# Editing a minibinder against dTDP-4-dehydrorhamnose 3,5-epimerase

The target was dTDP-4-dehydrorhamnose 3,5-epimerase from Candidatus Methylopumilus planktonicus.

Target sequence: MRFSSLEIPDVLLIEPKIFEDERGIVFESYRENLIEEKIGRKISFVQENICVSKKGFVRGLHYQTYPMEQDKLVRVTRGEVFDVVVDLRKNLPTFGQYITQVLSSKNRKQLFIPFGFAHGFLTLSDESEFSYKLSNYYSPENQHCLLWSDPQLAIPWPYDFKRIKASIRDQQGHFFDHTNLEASKID

Starting binder sequence: MRLSKEVLNEIREKKLLQIDVVNPKDPENFKIFFEAPDGQPYVIDKDKKLKETTEEEVEREASK

Predicted complex (target, then binder):
Amino acid sequence: MRFSSLEIPDVLLIEPKIFEDERGIVFESYRENLIEEKIGRKISFVQENICVSKKGFVRGLHYQTYPMEQDKLVRVTRGEVFDVVVDLRKNLPTFGQYITQVLSSKNRKQLFIPFGFAHGFLTLSDESEFSYKLSNYYSPENQHCLLWSDPQLAIPWPYDFKRIKASIRDQQGHFFDHTNLEASKID
Amino acid sequence: MRLSKEVLNEIREKKLLQIDVVNPKDPENFKIFFEAPDGQPYVIDKDKKLKETTEEEVEREASK
């Protein structure tokens, strides 16, 4: 299992080690102790969701606020997505920056996304099966949606924007709020 | 980038759909194109103001 830091180092790219023989492949899709060693803290994933999505649909950008913040471990079990993670940690110089990754069943890439980030993805294949483990249960009163098409973030989705579809809730996501950028200069 | 609250409200009021992002990490050369429901294109560039534009500019600047 290989761990790589991305442009925002707290977001980890995880690549499983593949063991192959005449029957096919085996790999550890999750190994708690290795992740805990890398992040320097204990984690407990209490819920796992599976999303099946059609080509051109975006889900997100979602996050949960205190006391129900979520670490996420995400992967694609079938198909291919363009995954986006936005830093919402108000006192950090990376506030309002984002990371993009193509995740697929072929590249088997995973992301560990600490709490304090908004997350979403666009399905690029005809269908995607997306798995995510969560460190806190879904909390409707703490869940928020950042607009996937926010013009200040200007996320370069690799799809015809006129054909991107989202749920009504995700279409009504809020704009990114820059009011905390001056505070992040101190940290 | 940072846009004024007035510009953000205008985008919502006109129901603009973002249709292209050009040079998103280059503050001197970025462009964000939008289309209103009636088909009128708009642009935001380095001056960070929402301006009407033309289909010819949208096609000329296409990111693909």
């Amino acid at each position: 299992m290989r761990f790589s830091s991305l442009e925002i180092p707290d977001v980890l790219l995880i690549e499983p080690k593949i063991f192959e023989d005449e029957r096919g492949i085996v790999f550890e899709s999750y190994r708690e102790n290795l992740i805990e060693e890398k992040i320097g803290r204990k984690i407990s994933f209490v819920q796992e969701n599976i999303c099946v999505s059609k080509k051109g649909f975006v889900r997100g950008l979602h996050y949960q606020t205190y006391p129900m913040e979520q670490d996420k471990l995400v992967r694609v079990t079938r198909g291919e997505v363009f995954d986006v993670v936005v830093d919402l940690r108000k006192n950090l110089p990376t506030f309002g920056q984002y990371i993009t990754q193509v995740l697929s069943s072929k590249n088997r890439k995973q992301l560990f996304i600490p709490f304090g980030f908004a997350h979403g993805f666009l399905t690029l294949s005809d269908e995607s099966e997306f798995s995510y483990k969560l460190s806190n249960y879904y909390s409707p009163e703490n869940q928020h949606c950042l607009l996937w098409s926010d013009p200040q973030l200007a996320i370069p989705w690799p799809y015809d924007f006129k054909r991107i579809k989202a749920s009504i809730r995700d279409q009504q996501g809020h704009f990114f709020d820059h009011t905390n950028l001056e505070a992040s200069k101190i940290d | 980038m940072r846009l004024s609250k007035e510009v953000l409200n205008e985008i919502r009021e006109k129901k603009l759909l973002q249709i292209d992002v050009v040079n998103p990490k280059d503050p001197e050369n970025f462009k964000i194109f939008f289309e209103a429901p009636d088909g009128q294109p708009y642009v935001i560039d380095k001056d960070k103001k929402l301006k009407e534009t033309t289909e010819e500019e949208v096609e000329r600047e296409a990111s693909k």

Every structure and binding outcome here is a prediction from a modelled interface, and none was measured.

## K25F

K25F ranked far worse than the starting sequence. The binder's loop residue K25 had formed a salt bridge with target E7 and packed against target Y98. Phenylalanine cannot supply that charge pairing, which may explain why the model found no reliable placement for this design.

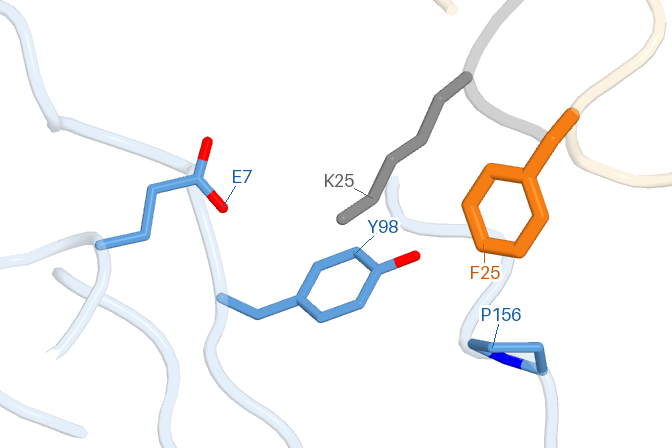
K25F near target E7, Y98 and P156, with the old side chain in gray, the new one in orange and target residues in blue. The close-ups each come from a single predicted structure, whose polar contacts are dashed; some don't hold up in repeat predictions, and the text doesn't count them.

## E35A

With E35A, the modelled interface deteriorated sharply. On the binder's second strand, E35 had made a salt bridge with target K162. Alanine has neither the reach nor the charge for this, and the binding arrangement became uncertain, suggesting that the pair helped anchor it.

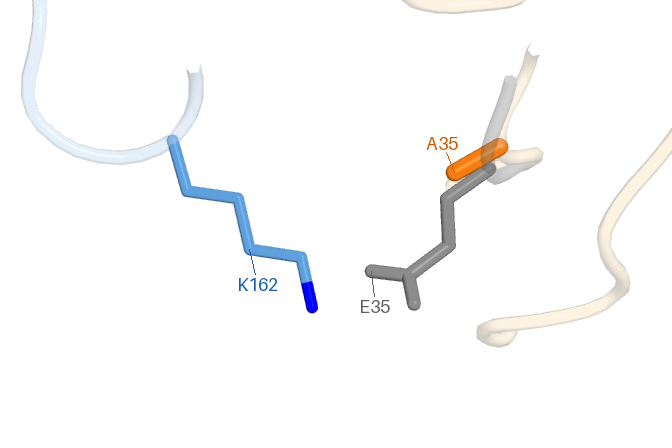
E35A laid onto the parent's pose, beside target K162.

## R12T and V21L

The combination of R12T and V21L ranked worse and gave no dependable pose. In the binder's first helix, R12 had hydrogen-bonded to the backbone of target G173 and rested on F175, while V21, on the first strand, met target A154. Threonine is probably too short to replace arginine there, but this design could not separate the edits.

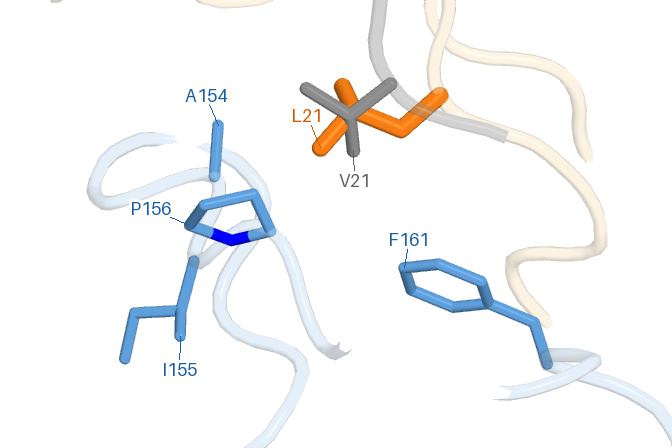
V21L among target A154, I155, P156 and F161.

## L8F and F34E

Together, L8F and F34E made binding much less likely, by the model, which could not settle on a complex. Binder L8, in the first helix, had packed against target Q152 and F175, and F34, on the second strand, against target P151. Either crowding from the new ring or a charge beside the nonpolar proline could have been responsible.

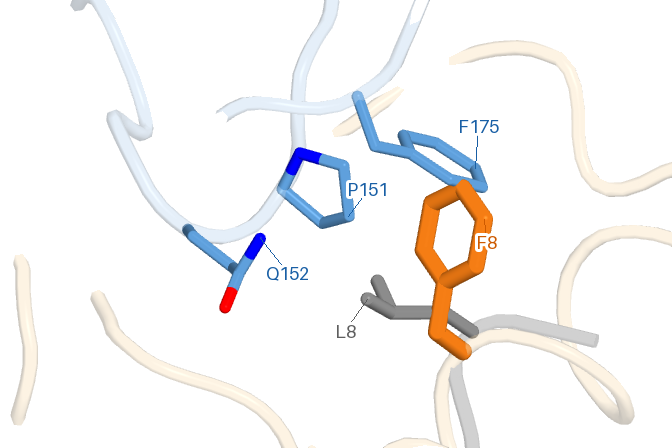
L8F laid onto the parent's pose, near target P151, Q152 and F175.

## K25R

K25R was expected to reduce affinity, though less severely than K25F. Arginine kept the positive charge that had paired with target E7, yet no trustworthy pose emerged. Charge alone therefore seemed insufficient, and lysine's slimmer tip may have fitted better beside target Y98.

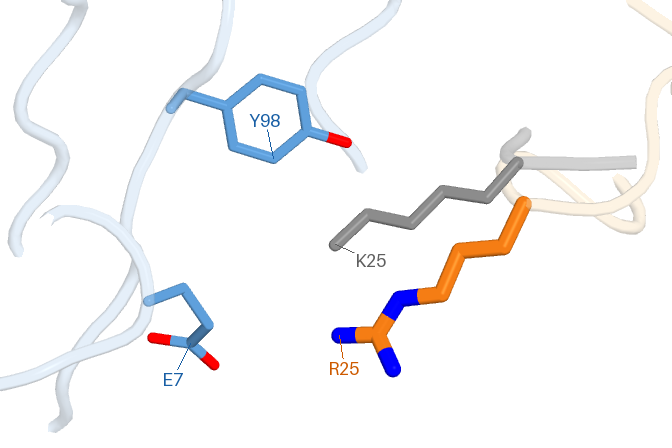
K25R beside target E7 and Y98.

## Q18M and D20A

The modelled interface improved greatly with Q18M and D20A, and this design became the parent sequence. On the binder's first strand, Q18 had packed against target F161; methionine kept that contact and also reached S149. Position 20 only grazed F161 before and after.

A flexible, nonpolar side chain plausibly suited the aromatic surface, and removing a nearby charge may also have helped, but neither edit was tested alone. Elsewhere, binder L8 traded target F175 for D177, and binder M1 and R2 lost contact with target H178.

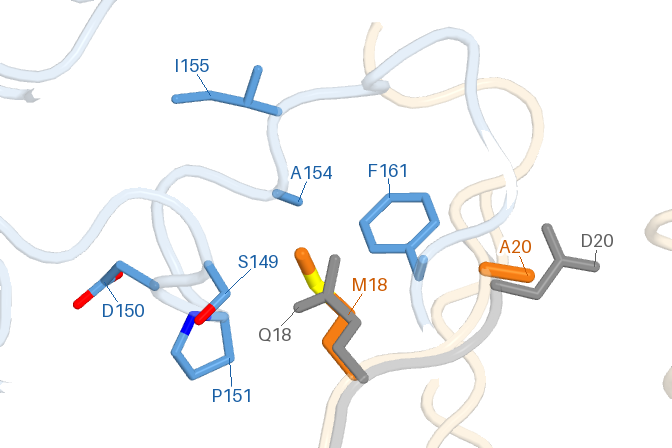
Q18M and D20A along the target surface that includes S149, P151, A154 and F161.

## L8H and I19V

Pairing L8H with I19V ranked far below the new parent sequence, with no secure placement. Binder L8 had lain against target Q152 and D177, and I19, on the first strand, against target K162. One edit added polarity and the other shortened a side chain, so either could have loosened the packing.

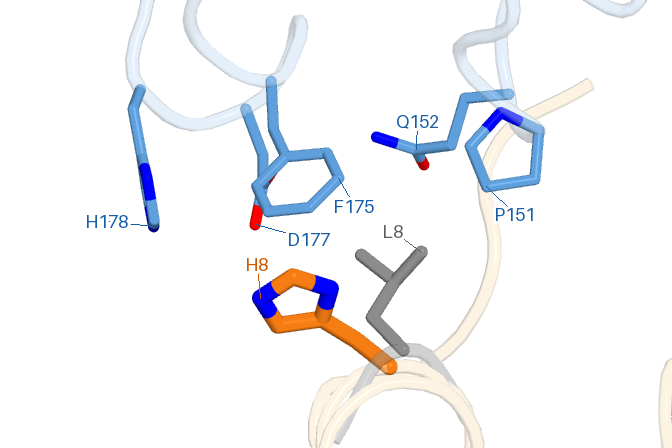
L8H laid onto the parent's pose, near target Q152, F175 and D177.

## L17V

L17V left the design less likely to bind, by the model. This position on the binder's first strand had no consistent target contact in either the parent sequence or the variant, so the contacts did not explain the decline.

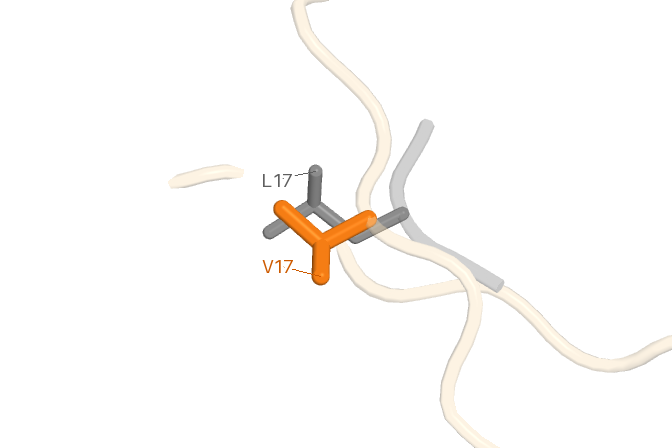
L17V, with no target residue close enough to be drawn.

## R2L and V21N

With R2L and V21N, the ranking was essentially unchanged, and the parent sequence stayed. Binder loop position 2 only brushed target Q152 either way. V21 had packed against target A154 and P156, whereas asparagine hydrogen-bonded to the backbone of A154 and I155 and touched F161.

The binder's first helix gained contacts with target F175 and G173 but lost those with D177 and P151, and binder P24 left target P156. These exchanges may have cancelled out, and burying a polar group can cost as much as its hydrogen bonds return.

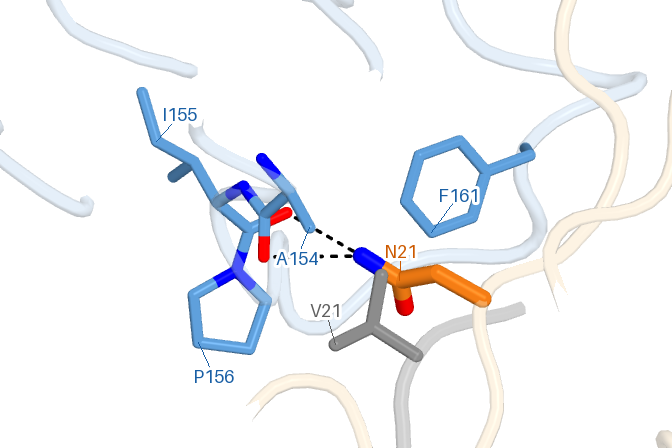
V21N near target A154, I155, P156 and F161.

## M18P

M18P was predicted to reduce affinity substantially. Proline still touched target S149 and F161, as methionine had, and binder F30 even gained a contact with target A154. The contacts thus offered no clear cause, but proline lacks a backbone NH and restricts backbone angles, so it may have strained the binder's first strand.

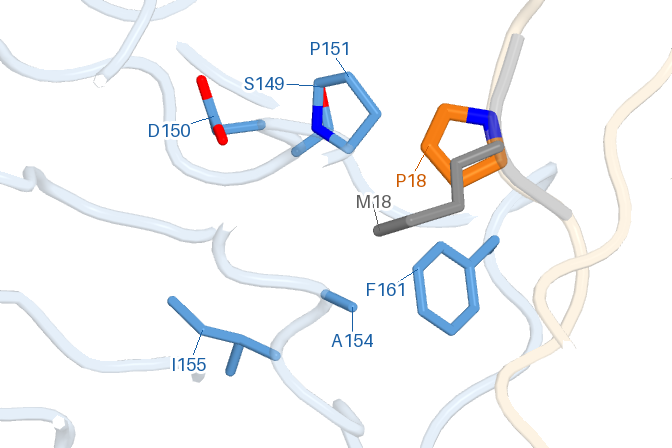
M18P near target S149, P151, A154 and F161.

## R12L and V21I

R12L with V21I caused a large deterioration in the modelled interface and left the pose unresolved. Binder R12 had rested on target F175, and V21 on target A154 and P156. Both replacements could offer nonpolar packing, but leucine lacks arginine's reach and hydrogen-bonding tip. Suspicion fell on position 12 again, without clearing isoleucine.

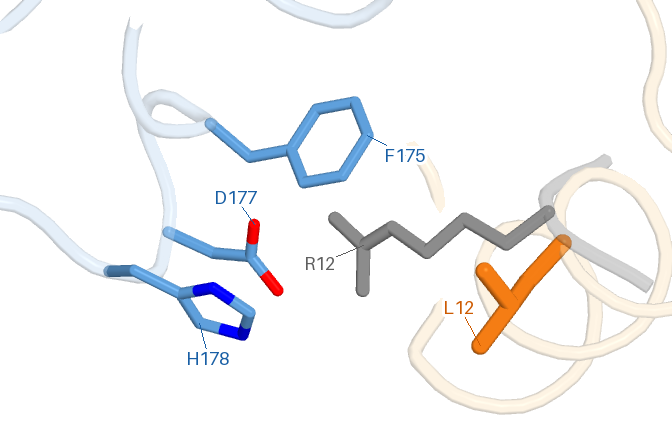
R12L laid onto the parent's pose, near target F175, D177 and H178.

## F30M and I32V

The design carrying F30M and I32V ranked better and became the parent sequence. Binder loop residue F30 had made no lasting target contact, whereas methionine packed against target A154. On the second strand, I32 had occupied that surface, while the smaller valine only skimmed P151 and A154.

Valine may have made room for methionine, although the gain could only be assigned to the pair. Binder L8 also returned from target D177 to F175.

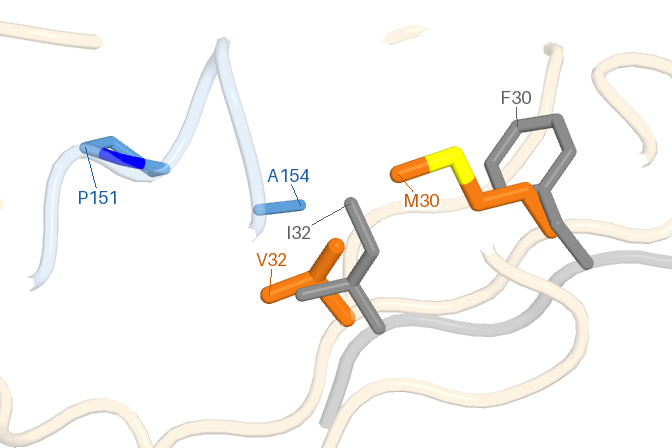
F30M and I32V beside target P151 and A154.

## L8Y and M18S

By the model, L8Y with M18S was far less likely to bind, and its position on the target was uncertain. Binder L8 had met target Q152 and F175, and M18 had spanned target S149, A154 and F161. Serine probably covered too little of that patch, while tyrosine may have been too bulky for leucine's place.

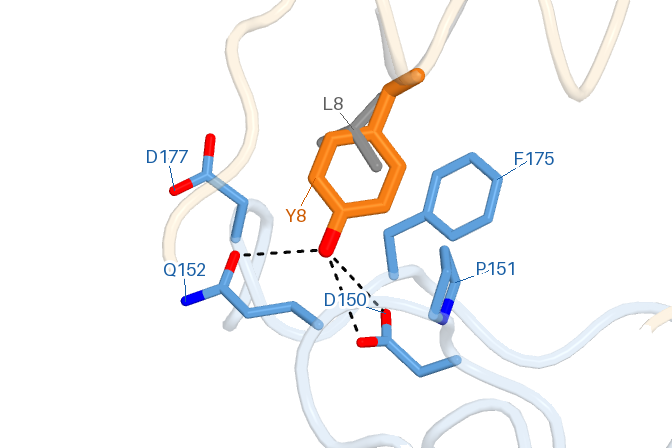
L8Y near target P151, Q152, F175 and D177.

## R12G and P24L

R12G and P24L together ranked much worse and yielded no convincing complex. Glycine removed the side chain that had hydrogen-bonded to target G173 and packed against F175, and it tends to destabilize helices. Leucine replaced the rigid binder loop proline that had rested on target P156. Either change could have contributed.

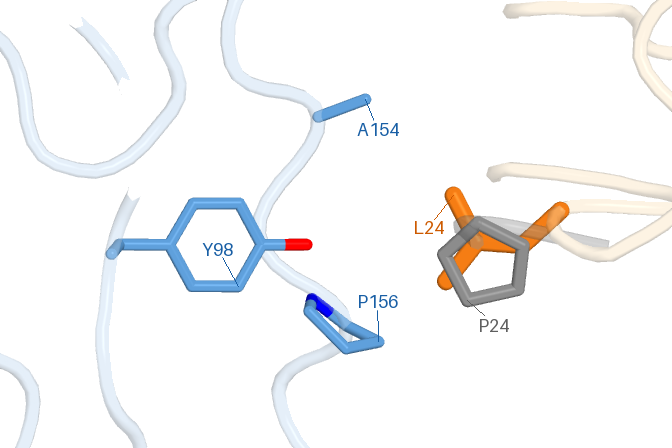
P24L near target Y98, A154 and P156.

## V21L

On its own, V21L was expected to enhance affinity, and it was carried forward. Valine had touched only target A154, whereas the longer leucine also reached F161, plausibly filling the nonpolar patch more fully. Binder M18 gained target P151, and binder I11 moved from P151 to F175.

This result pointed to R12T as the likelier problem in the earlier pairing with V21L, though the parent sequence had changed since then.

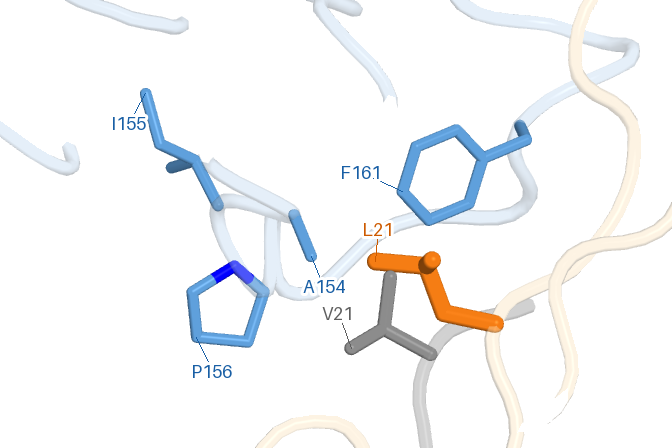
V21L beside target A154, I155, P156 and F161.

## The resulting design

The best design combined Q18M, D20A, V21L, F30M and I32V. It ranked far better than the start, and its interface was predicted with confidence.

Final binder sequence: MRLSKEVLNEIREKKLLMIALVNPKDPENMKVFFEAPDGQPYVIDKDKKLKETTEEEVEREASK

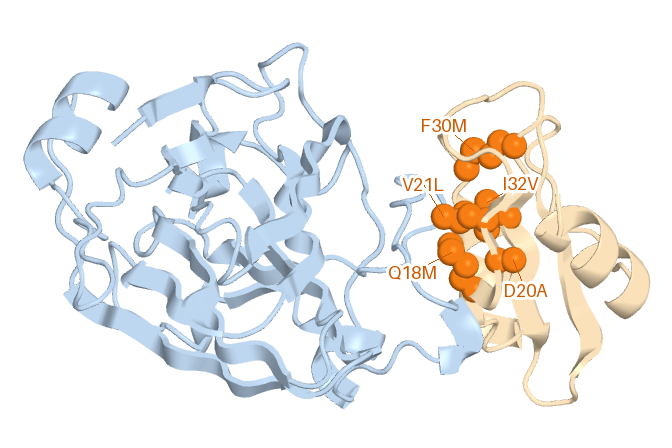
The whole final complex, with the target in pale blue, the binder in pale orange and side chains that differ from the start as orange spheres.

## What this target wants from a binder

The predictions favored nonpolar coverage of target P151, A154 and F161. Methionine at binder positions 18 and 30, leucine at 21 and the original F34 provided it, with smaller residues at 20 and 32. Of the retained edits, only V21L was tested alone.

Around this patch, the model favored an acidic side chain at binder position 35 for target K162, with I19 packing alongside. It also kept binder R12 for the target's G173 backbone and F175, L8 for Q152 and F175, and the backbone hydrogen bonds from binder M1 and L3 to target Q152. Every design that replaced L8 or R12 ranked worse, though each carried a second edit.

The predictions argued against proline at binder position 18, alanine at 35, valine at 17, and phenylalanine or arginine at 25. Neither L17 nor K25 showed a steady contact in the final model, so a missing contact was not enough to mark a position as free to change.